Engineer: An aromatic ring, from a phenylalanine beside a proline in a loop, marks this site on PTS glucose transporter subunit IIA from Erysipelotrichales.

The target is: MFKFLKNKSKKKILAPSEGYLMDLKSSKDELFSQKTLGDGFYIKMSDDKVYSPINGVVVSVFPTNHAFCIKGHNGEEIMVHIGVDTNLLNNGVIESKFKKGDEISEGDLLAEINLEEFKRLRIDAEVYVFILNNLEIDKDYRNDKSYVYDGDCILEMKE

The starting antibody Fv is: VH: QVHLQQSGAELMKPGASVKISCKASGYTFTDYLMEWVKQRPGHGLEWIGDIYPGNGKTNYNENFKGKATFTADSSSNTAYMQLSSLTSEDSAVYYCARSARSSDFVFLYWGQGTLVTVSA VL: DIVMTQSPSSLTVTAGEKVTMSCKSSQSDNEYYSYSNLLTWYQQIPGQPPKLLIYWLSIRYSGVPDRFTGSGSGTDFTLTINSVQAEDLAVYYCQNYYDNTVTFGAGTKLELK

In silico complex, binder last:
Amino acid sequence: MFKFLKNKSKKKILAPSEGYLMDLKSSKDELFSQKTLGDGFYIKMSDDKVYSPINGVVVSVFPTNHAFCIKGHNGEEIMVHIGVDTNLLNNGVIESKFKKGDEISEGDLLAEINLEEFKRLRIDAEVYVFILNNLEIDKDYRNDKSYVYDGDCILEMKE
Amino acid sequence: QVHLQQSGAELMKPGASVKISCKASGYTFTDYLMEWVKQRPGHGLEWIGDIYPGNGKTNYNENFKGKATFTADSSSNTAYMQLSSLTSEDSAVYYCARSARSSDFVFLYWGQGTLVTVSA
Amino acid sequence: DIVMTQSPSSLTVTAGEKVTMSCKSSQSDNEYYSYSNLLTWYQQIPGQPPKLLIYWLSIRYSGVPDRFTGSGSGTDFTLTINSVQAEDLAVYYCQNYYDNTVTFGAGTKLELK
Repeated sequence: MFKFLKNKSKKKILAPSEGYLMDLKSSKDELFSQKTLGDGFYIKMSDDKVYSPINGVVVSVFPTNHAFCIKGHNGEEIMVHIGVDTNLLNNGVIESKFKKGDEISEGDLLAEINLEEFKRLRIDAEVYVFILNNLEIDKDYRNDKSYVYDGDCILEMKE
Repeated sequence: QVHLQQSGAELMKPGASVKISCKASGYTFTDYLMEWVKQRPGHGLEWIGDIYPGNGKTNYNENFKGKATFTADSSSNTAYMQLSSLTSEDSAVYYCARSARSSDFVFLYWGQGTLVTVSA
Repeated sequence: DIVMTQSPSSLTVTAGEKVTMSCKSSQSDNEYYSYSNLLTWYQQIPGQPPKLLIYWLSIRYSGVPDRFTGSGSGTDFTLTINSVQAEDLAVYYCQNYYDNTVTFGAGTKLELK
């Protein structure tokens, strides 16, 4: 049932976390703030949970679970990146049940972070969403409010 | 704006030690890993290891443990690499490089290189 | 214990030609992690330090012309230059990251006829 509904949905990009919605230009990471990965946004997380912003298939998982590439059923290609200073991460700090090839639905629990370890390592609890394949934005909600809840629609893509 | 300025070329005798400096500017020195890379003619690039100036933590390639020692001086924004017990195998250009914070050891900015020559 | 194998060791081409060079990793993806996504390419022009060209398999760094394309999967990776320009004469290095260790290939030298 939900799989068929997913395939007919508009290309919505949802907030993966509760917290403060931020412009990519504010990022501490130069590759993120320069948008070399593409347009997107990040959230200063108020919680330890990261949810999938789209319906699709997990096509890659970076070591330590700090990044996931998800291909949407309607052609969206996104990256969900968890944290800044991820070069400092050890295994077990970010946990996920998803691996390459898994189907994922919007709002599924993609990952959980160990906030105590993030503090100890001085890693900001931030989650980034990048649109990797230059899709045109149809509706842009990034300026509607500064605090968002997981599942809030942030962008609607054309096509 | 980010700049890494390395110390000048060194001509060394076998058995000696040398210390190469890498002075950083244009960013917060303590917030980024500093990487060290060796380049010999015909051998390409070899990663030596890194230091995090924020807490002094070091990681070394196993092949360079006992050869290379990293330090950092946050008051002068300078990272150092000392090479000990020099042999002809240590003759190379040595680079410092600054990684990005979130890109899994992508070396974003590089110093100009320091040539070390160990006489035969 | 990762080995990165680049081929060919050198290429001689005419300006405007399409060039493809290979990088092969001894480390494959496992069921949990996509190590292939960490593949990085550097360009080193003679007399200069290396420069970041492509990271995370296929992402061009700022200012890198779109004639440069990174691709691949599993253990087999390719850097393609669609129409070689004189300023592209360099040595190209691939890099992988695995188990807290960075490993470079031996390089592919690109020359013009």

Analyst: That is F62. Binder residues carry HC or LC for heavy or light chain, unprefixed residues are the target's, and numbering is sequential along each chain. All structures and binding effects are predictions and may be mistaken. The reference is the best design so far.

Engineer: What does HC D104P do in CDR-H3?

Analyst: Predicted affinity is about unchanged, so the start remains the reference. The aspartate's hydrogen bond to H66 gives way to proline packing against N87, perhaps an even trade.

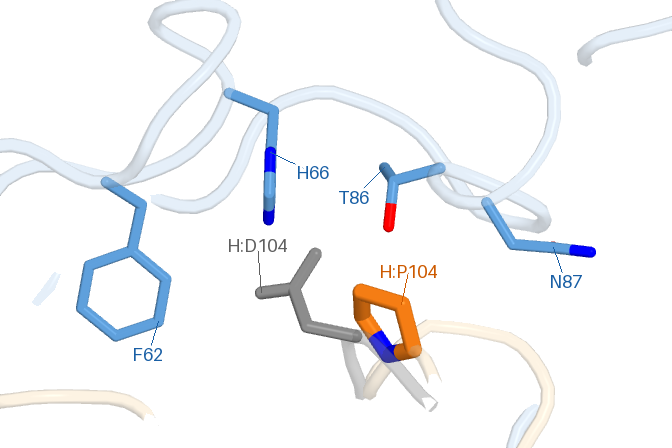
HC D104P near H66 and N87, with the old side chain gray, the new one orange and target residues blue. Dashes in these pictures mark polar contacts in a single prediction; the description keeps to bonds found in a majority of the models.

Engineer: And the framework swap LC Y55A?

Analyst: It scores about level and is not kept. Tyrosine lies against L31 and L37 and hydrogen-bonds to T36, while alanine makes no lasting contact. LC W56 picks up L31, which may compensate.

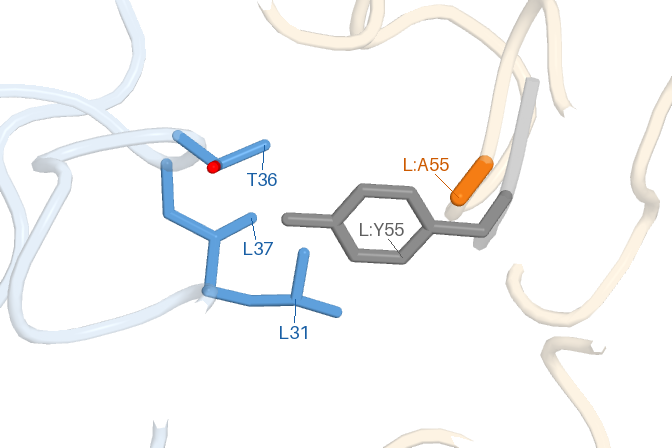
LC Y55A with target L31, T36 and L37.

Engineer: How about HC R98F + LC Y32W, in CDR-H3 and CDR-L1?

Analyst: A large predicted loss. HC R98 forms a salt bridge with E30 that phenylalanine cannot make, while LC Y32 only grazes V61 and K99. The missing charge is a plausible cause, but the mutant's placement is uncertain and neither swap is isolated.

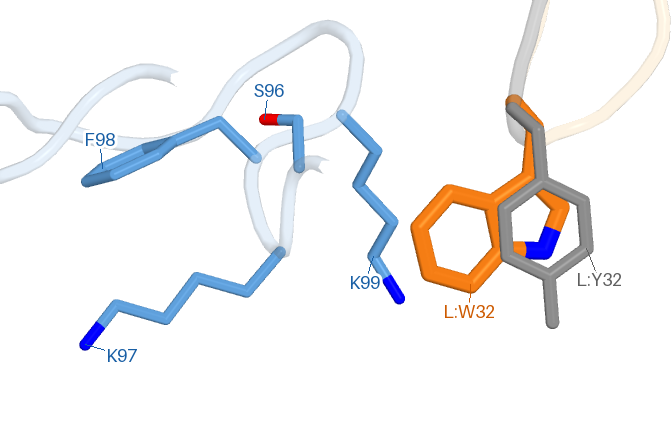
LC Y32W with target K97, F98 and K99.

Engineer: What about LC S34M + LC S62I, in CDR-L1 and CDR-L2?

Analyst: That scores far below the reference. LC S34 sits against S60 and hydrogen-bonds to the V61 backbone, and LC S62 bonds to Q34. Bulkier, nonpolar side chains may not suit these polar contacts, though there is no reliable bound structure to show it.

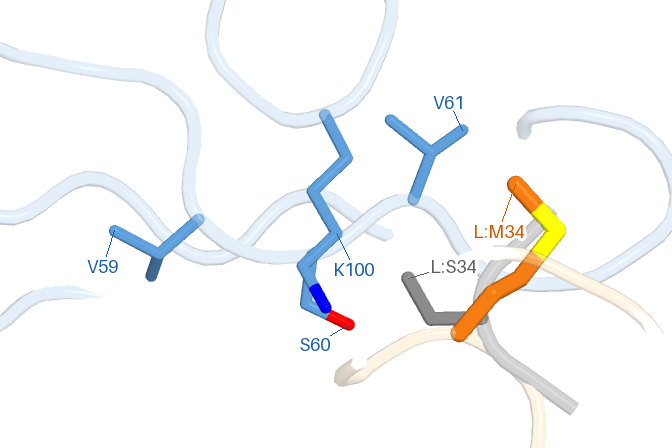
LC S34M with target V59, S60 and V61.

Engineer: And LC S62E alone?

Analyst: Predicted affinity is lower. Glutamate merely brushes Q34 and T36, giving up serine's hydrogen bond, and LC Y55 leaves L37. The longer, charged side chain seems a poorer fit here.

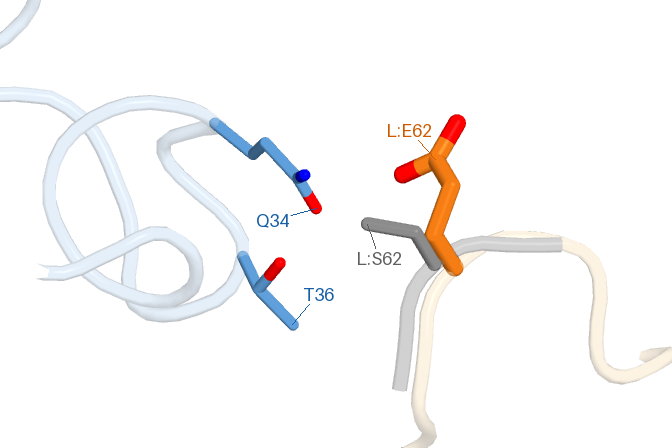
LC S62E with target Q34 and T36.

Engineer: Back in CDR-H3, what of HC S102D + HC D104N?

Analyst: The predicted effect is negative. Aspartate at HC 102 gains a hydrogen bond to H81 but loses serine's side-chain bond to D29, and HC N104 trades H66 for N87. HC R101 also loses its backbone bond to D85. An acid near D29 may be repelled, but either swap could be responsible.

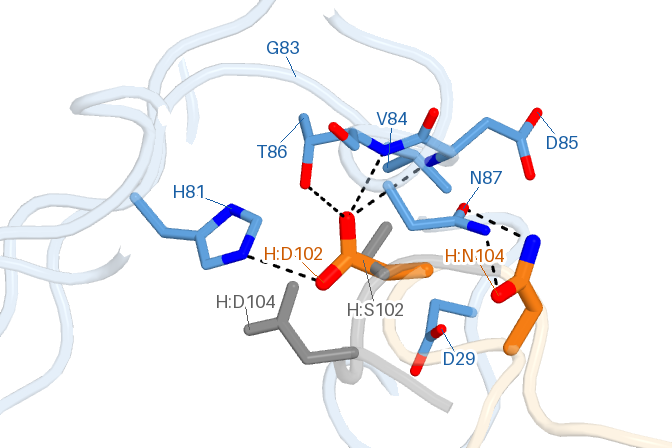
HC S102D + HC D104N with target D29, H81, T86 and N87.

Engineer: How does LC D29T + LC Y55W fare, pairing CDR-L1 with the framework?

Analyst: Predicted affinity is much lower, and the mutant cannot be placed with confidence. Threonine cannot keep the salt bridge from LC D29 to K100, and tryptophan may crowd L31, T36 and L37, where tyrosine fits. Their shares are unknown.

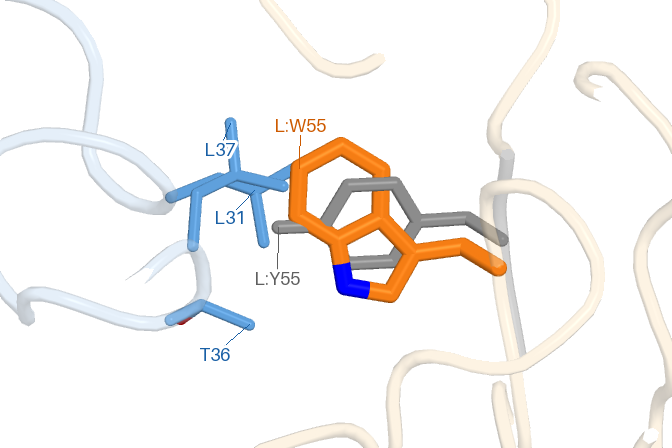
LC Y55W with target L31, T36 and L37.

Engineer: What does LC L38Q do in CDR-L1?

Analyst: It scores below the reference. Both side chains rest on F62 and P63, but a polar amide probably suits those nonpolar rings less well. Hydrogen bonds also shift elsewhere, with LC S62 releasing Q34.

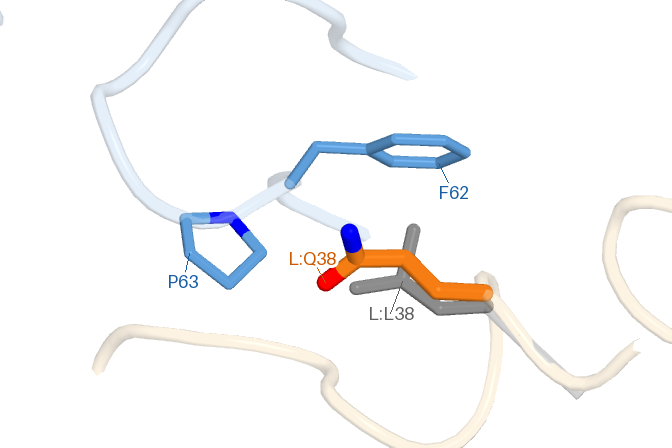
LC L38Q with target F62 and P63.

Engineer: And next door, LC N37D?

Analyst: A large predicted gain, making this the new reference. Aspartate keeps the hydrogen bond to S60 and drops asparagine's packing against F62. LC Y33 gains a bond to N91, while the links from LC D29 to K100 and LC S62 to Q34 disappear. These contacts do not explain so large a gain.

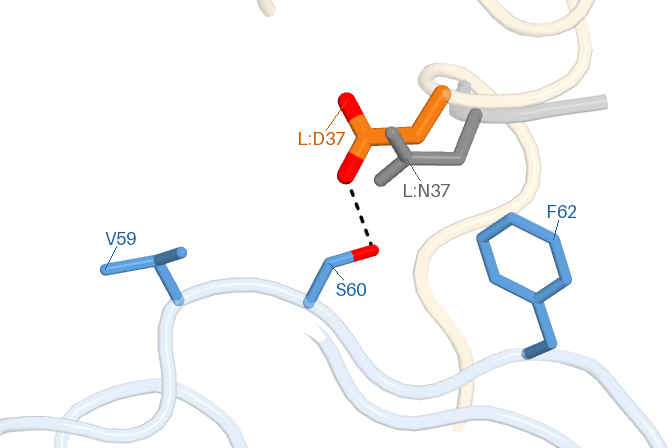
LC N37D with target V59, S60 and F62.

Engineer: On that background, what about HC D104P + LC Y61I, the latter in CDR-L2?

Analyst: Predicted affinity is higher, and both carry forward. Proline packs against N87, where the aspartate now hardly reaches the target. Isoleucine only skims L31, which tyrosine lies against. HC S102 gains a backbone bond to V84, and LC Y55 loses its bond to T36. Proline alone is neutral in the starting design, so the gain may reflect the isoleucine, the pairing or the new background.

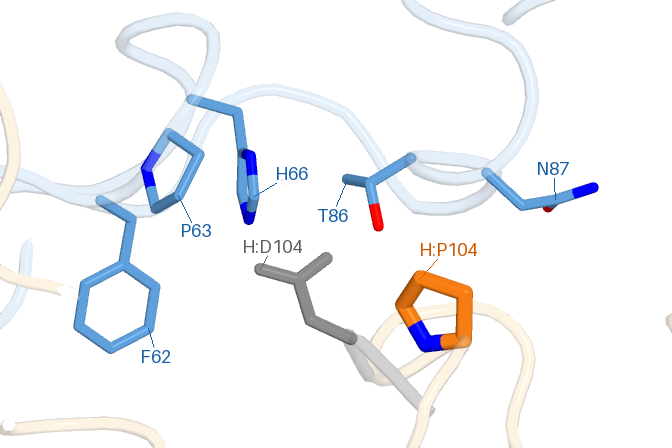
HC D104P with target H66, T86 and N87.

Engineer: What happens with HC L108R + LC D37S, in CDR-H3 and CDR-L1?

Analyst: The predicted effect is strongly negative. Leucine packs against L31, whereas arginine scarcely meets it or E30. Serine contacts F62 but lacks the aspartate's hydrogen bond to S60. Either loss could matter.

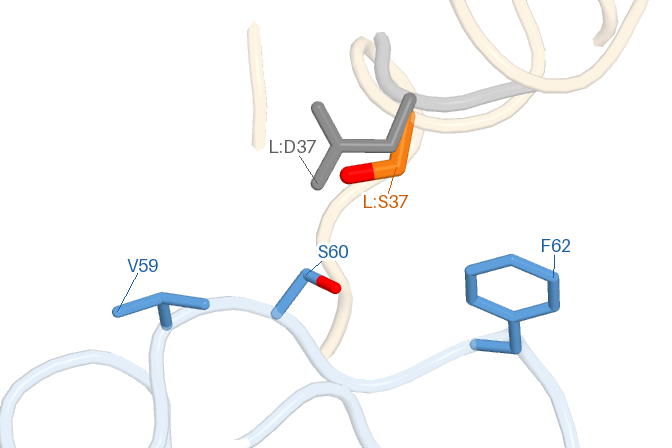
LC D37S with target V59, S60 and F62.

Engineer: And LC Y35D, in CDR-L1?

Analyst: It scores far below the reference. Tyrosine lies against P63, and aromatic rings generally pair well with proline. A small charged group probably cannot substitute, though the mutant's bound arrangement is unresolved.

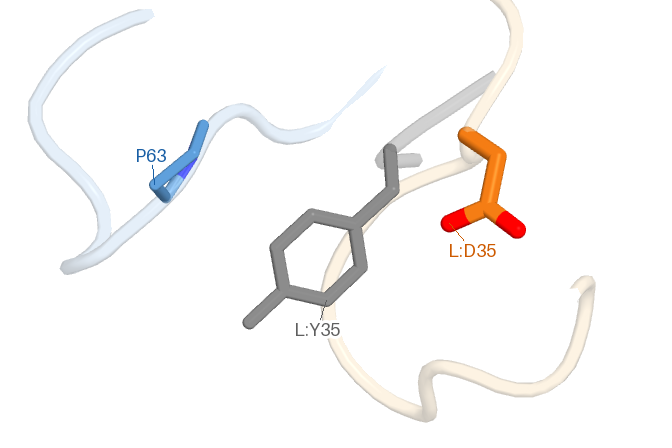
LC Y35D with target P63.

Engineer: How about HC L108I + HC Y109F, in CDR-H3?

Analyst: A large predicted loss. Isoleucine still contacts L31, and phenylalanine grazes E30 as tyrosine does. With only small shifts elsewhere, the contacts leave this result unexplained.

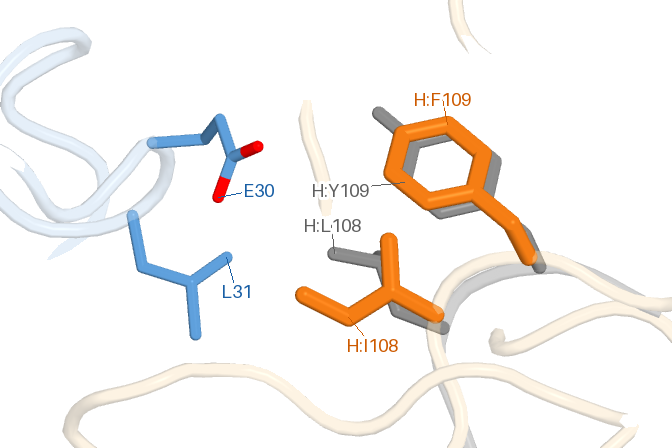
HC L108I + HC Y109F with target E30 and L31.

Engineer: What of HC Y32H + LC Y32N, in CDR-H1 and CDR-L1?

Analyst: It scores above the reference and replaces it. Both tyrosines are marginal to the interface. Histidine remains so, but asparagine hydrogen-bonds to K99. The LC D29 salt bridge to K100 returns and HC Y52 meets N87, while HC S102 loses a backbone bond to T86. Engaging the lysines may help, but neither swap can be credited alone.

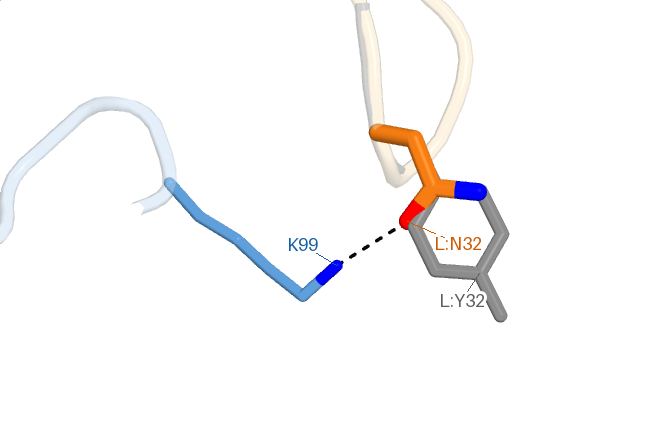
LC Y32N with target K99.

Engineer: Which design comes out best overall?

Analyst: That one, with predicted affinity far higher than the start's and a confidently modelled interface. It carries HC Y32H + HC D104P + LC Y32N + LC N37D + LC Y61I.

Its sequence is: VH: QVHLQQSGAELMKPGASVKISCKASGYTFTDHLMEWVKQRPGHGLEWIGDIYPGNGKTNYNENFKGKATFTADSSSNTAYMQLSSLTSEDSAVYYCARSARSSPFVFLYWGQGTLVTVSA VL: DIVMTQSPSSLTVTAGEKVTMSCKSSQSDNENYSYSDLLTWYQQIPGQPPKLLIYWLSIRISGVPDRFTGSGSGTDFTLTINSVQAEDLAVYYCQNYYDNTVTFGAGTKLELK

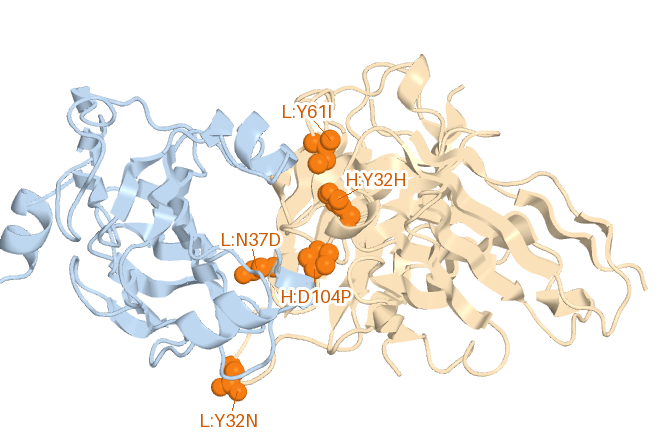
The final complex, with the target pale blue, the binder pale orange and side chains that differ from the start as orange spheres.

Engineer: So what does this target want from a binder?

Analyst: Around F62 and P63, the predictions favor aromatic or nonpolar cover from LC Y35 and LC L38, with aspartate at LC 37 bonding to S60. LC Y33 and LC W56 also cover F62, and HC R101 forms a salt bridge with D85, though none of these is varied.

Paired swaps suggest, less firmly, keeping arginine at HC 98 for E30, leucine at HC 108 for L31, and small serines at HC 102 and LC 34 against the target backbone. They are also consistent with a polar side chain at LC 32 facing K99. The ring at LC 55 appears dispensable, but enlarging it is suspect.

The predictions disfavor glutamine at LC 38, acids at LC 35 and LC 62, and possibly an acid at HC 102, beside the target's D29.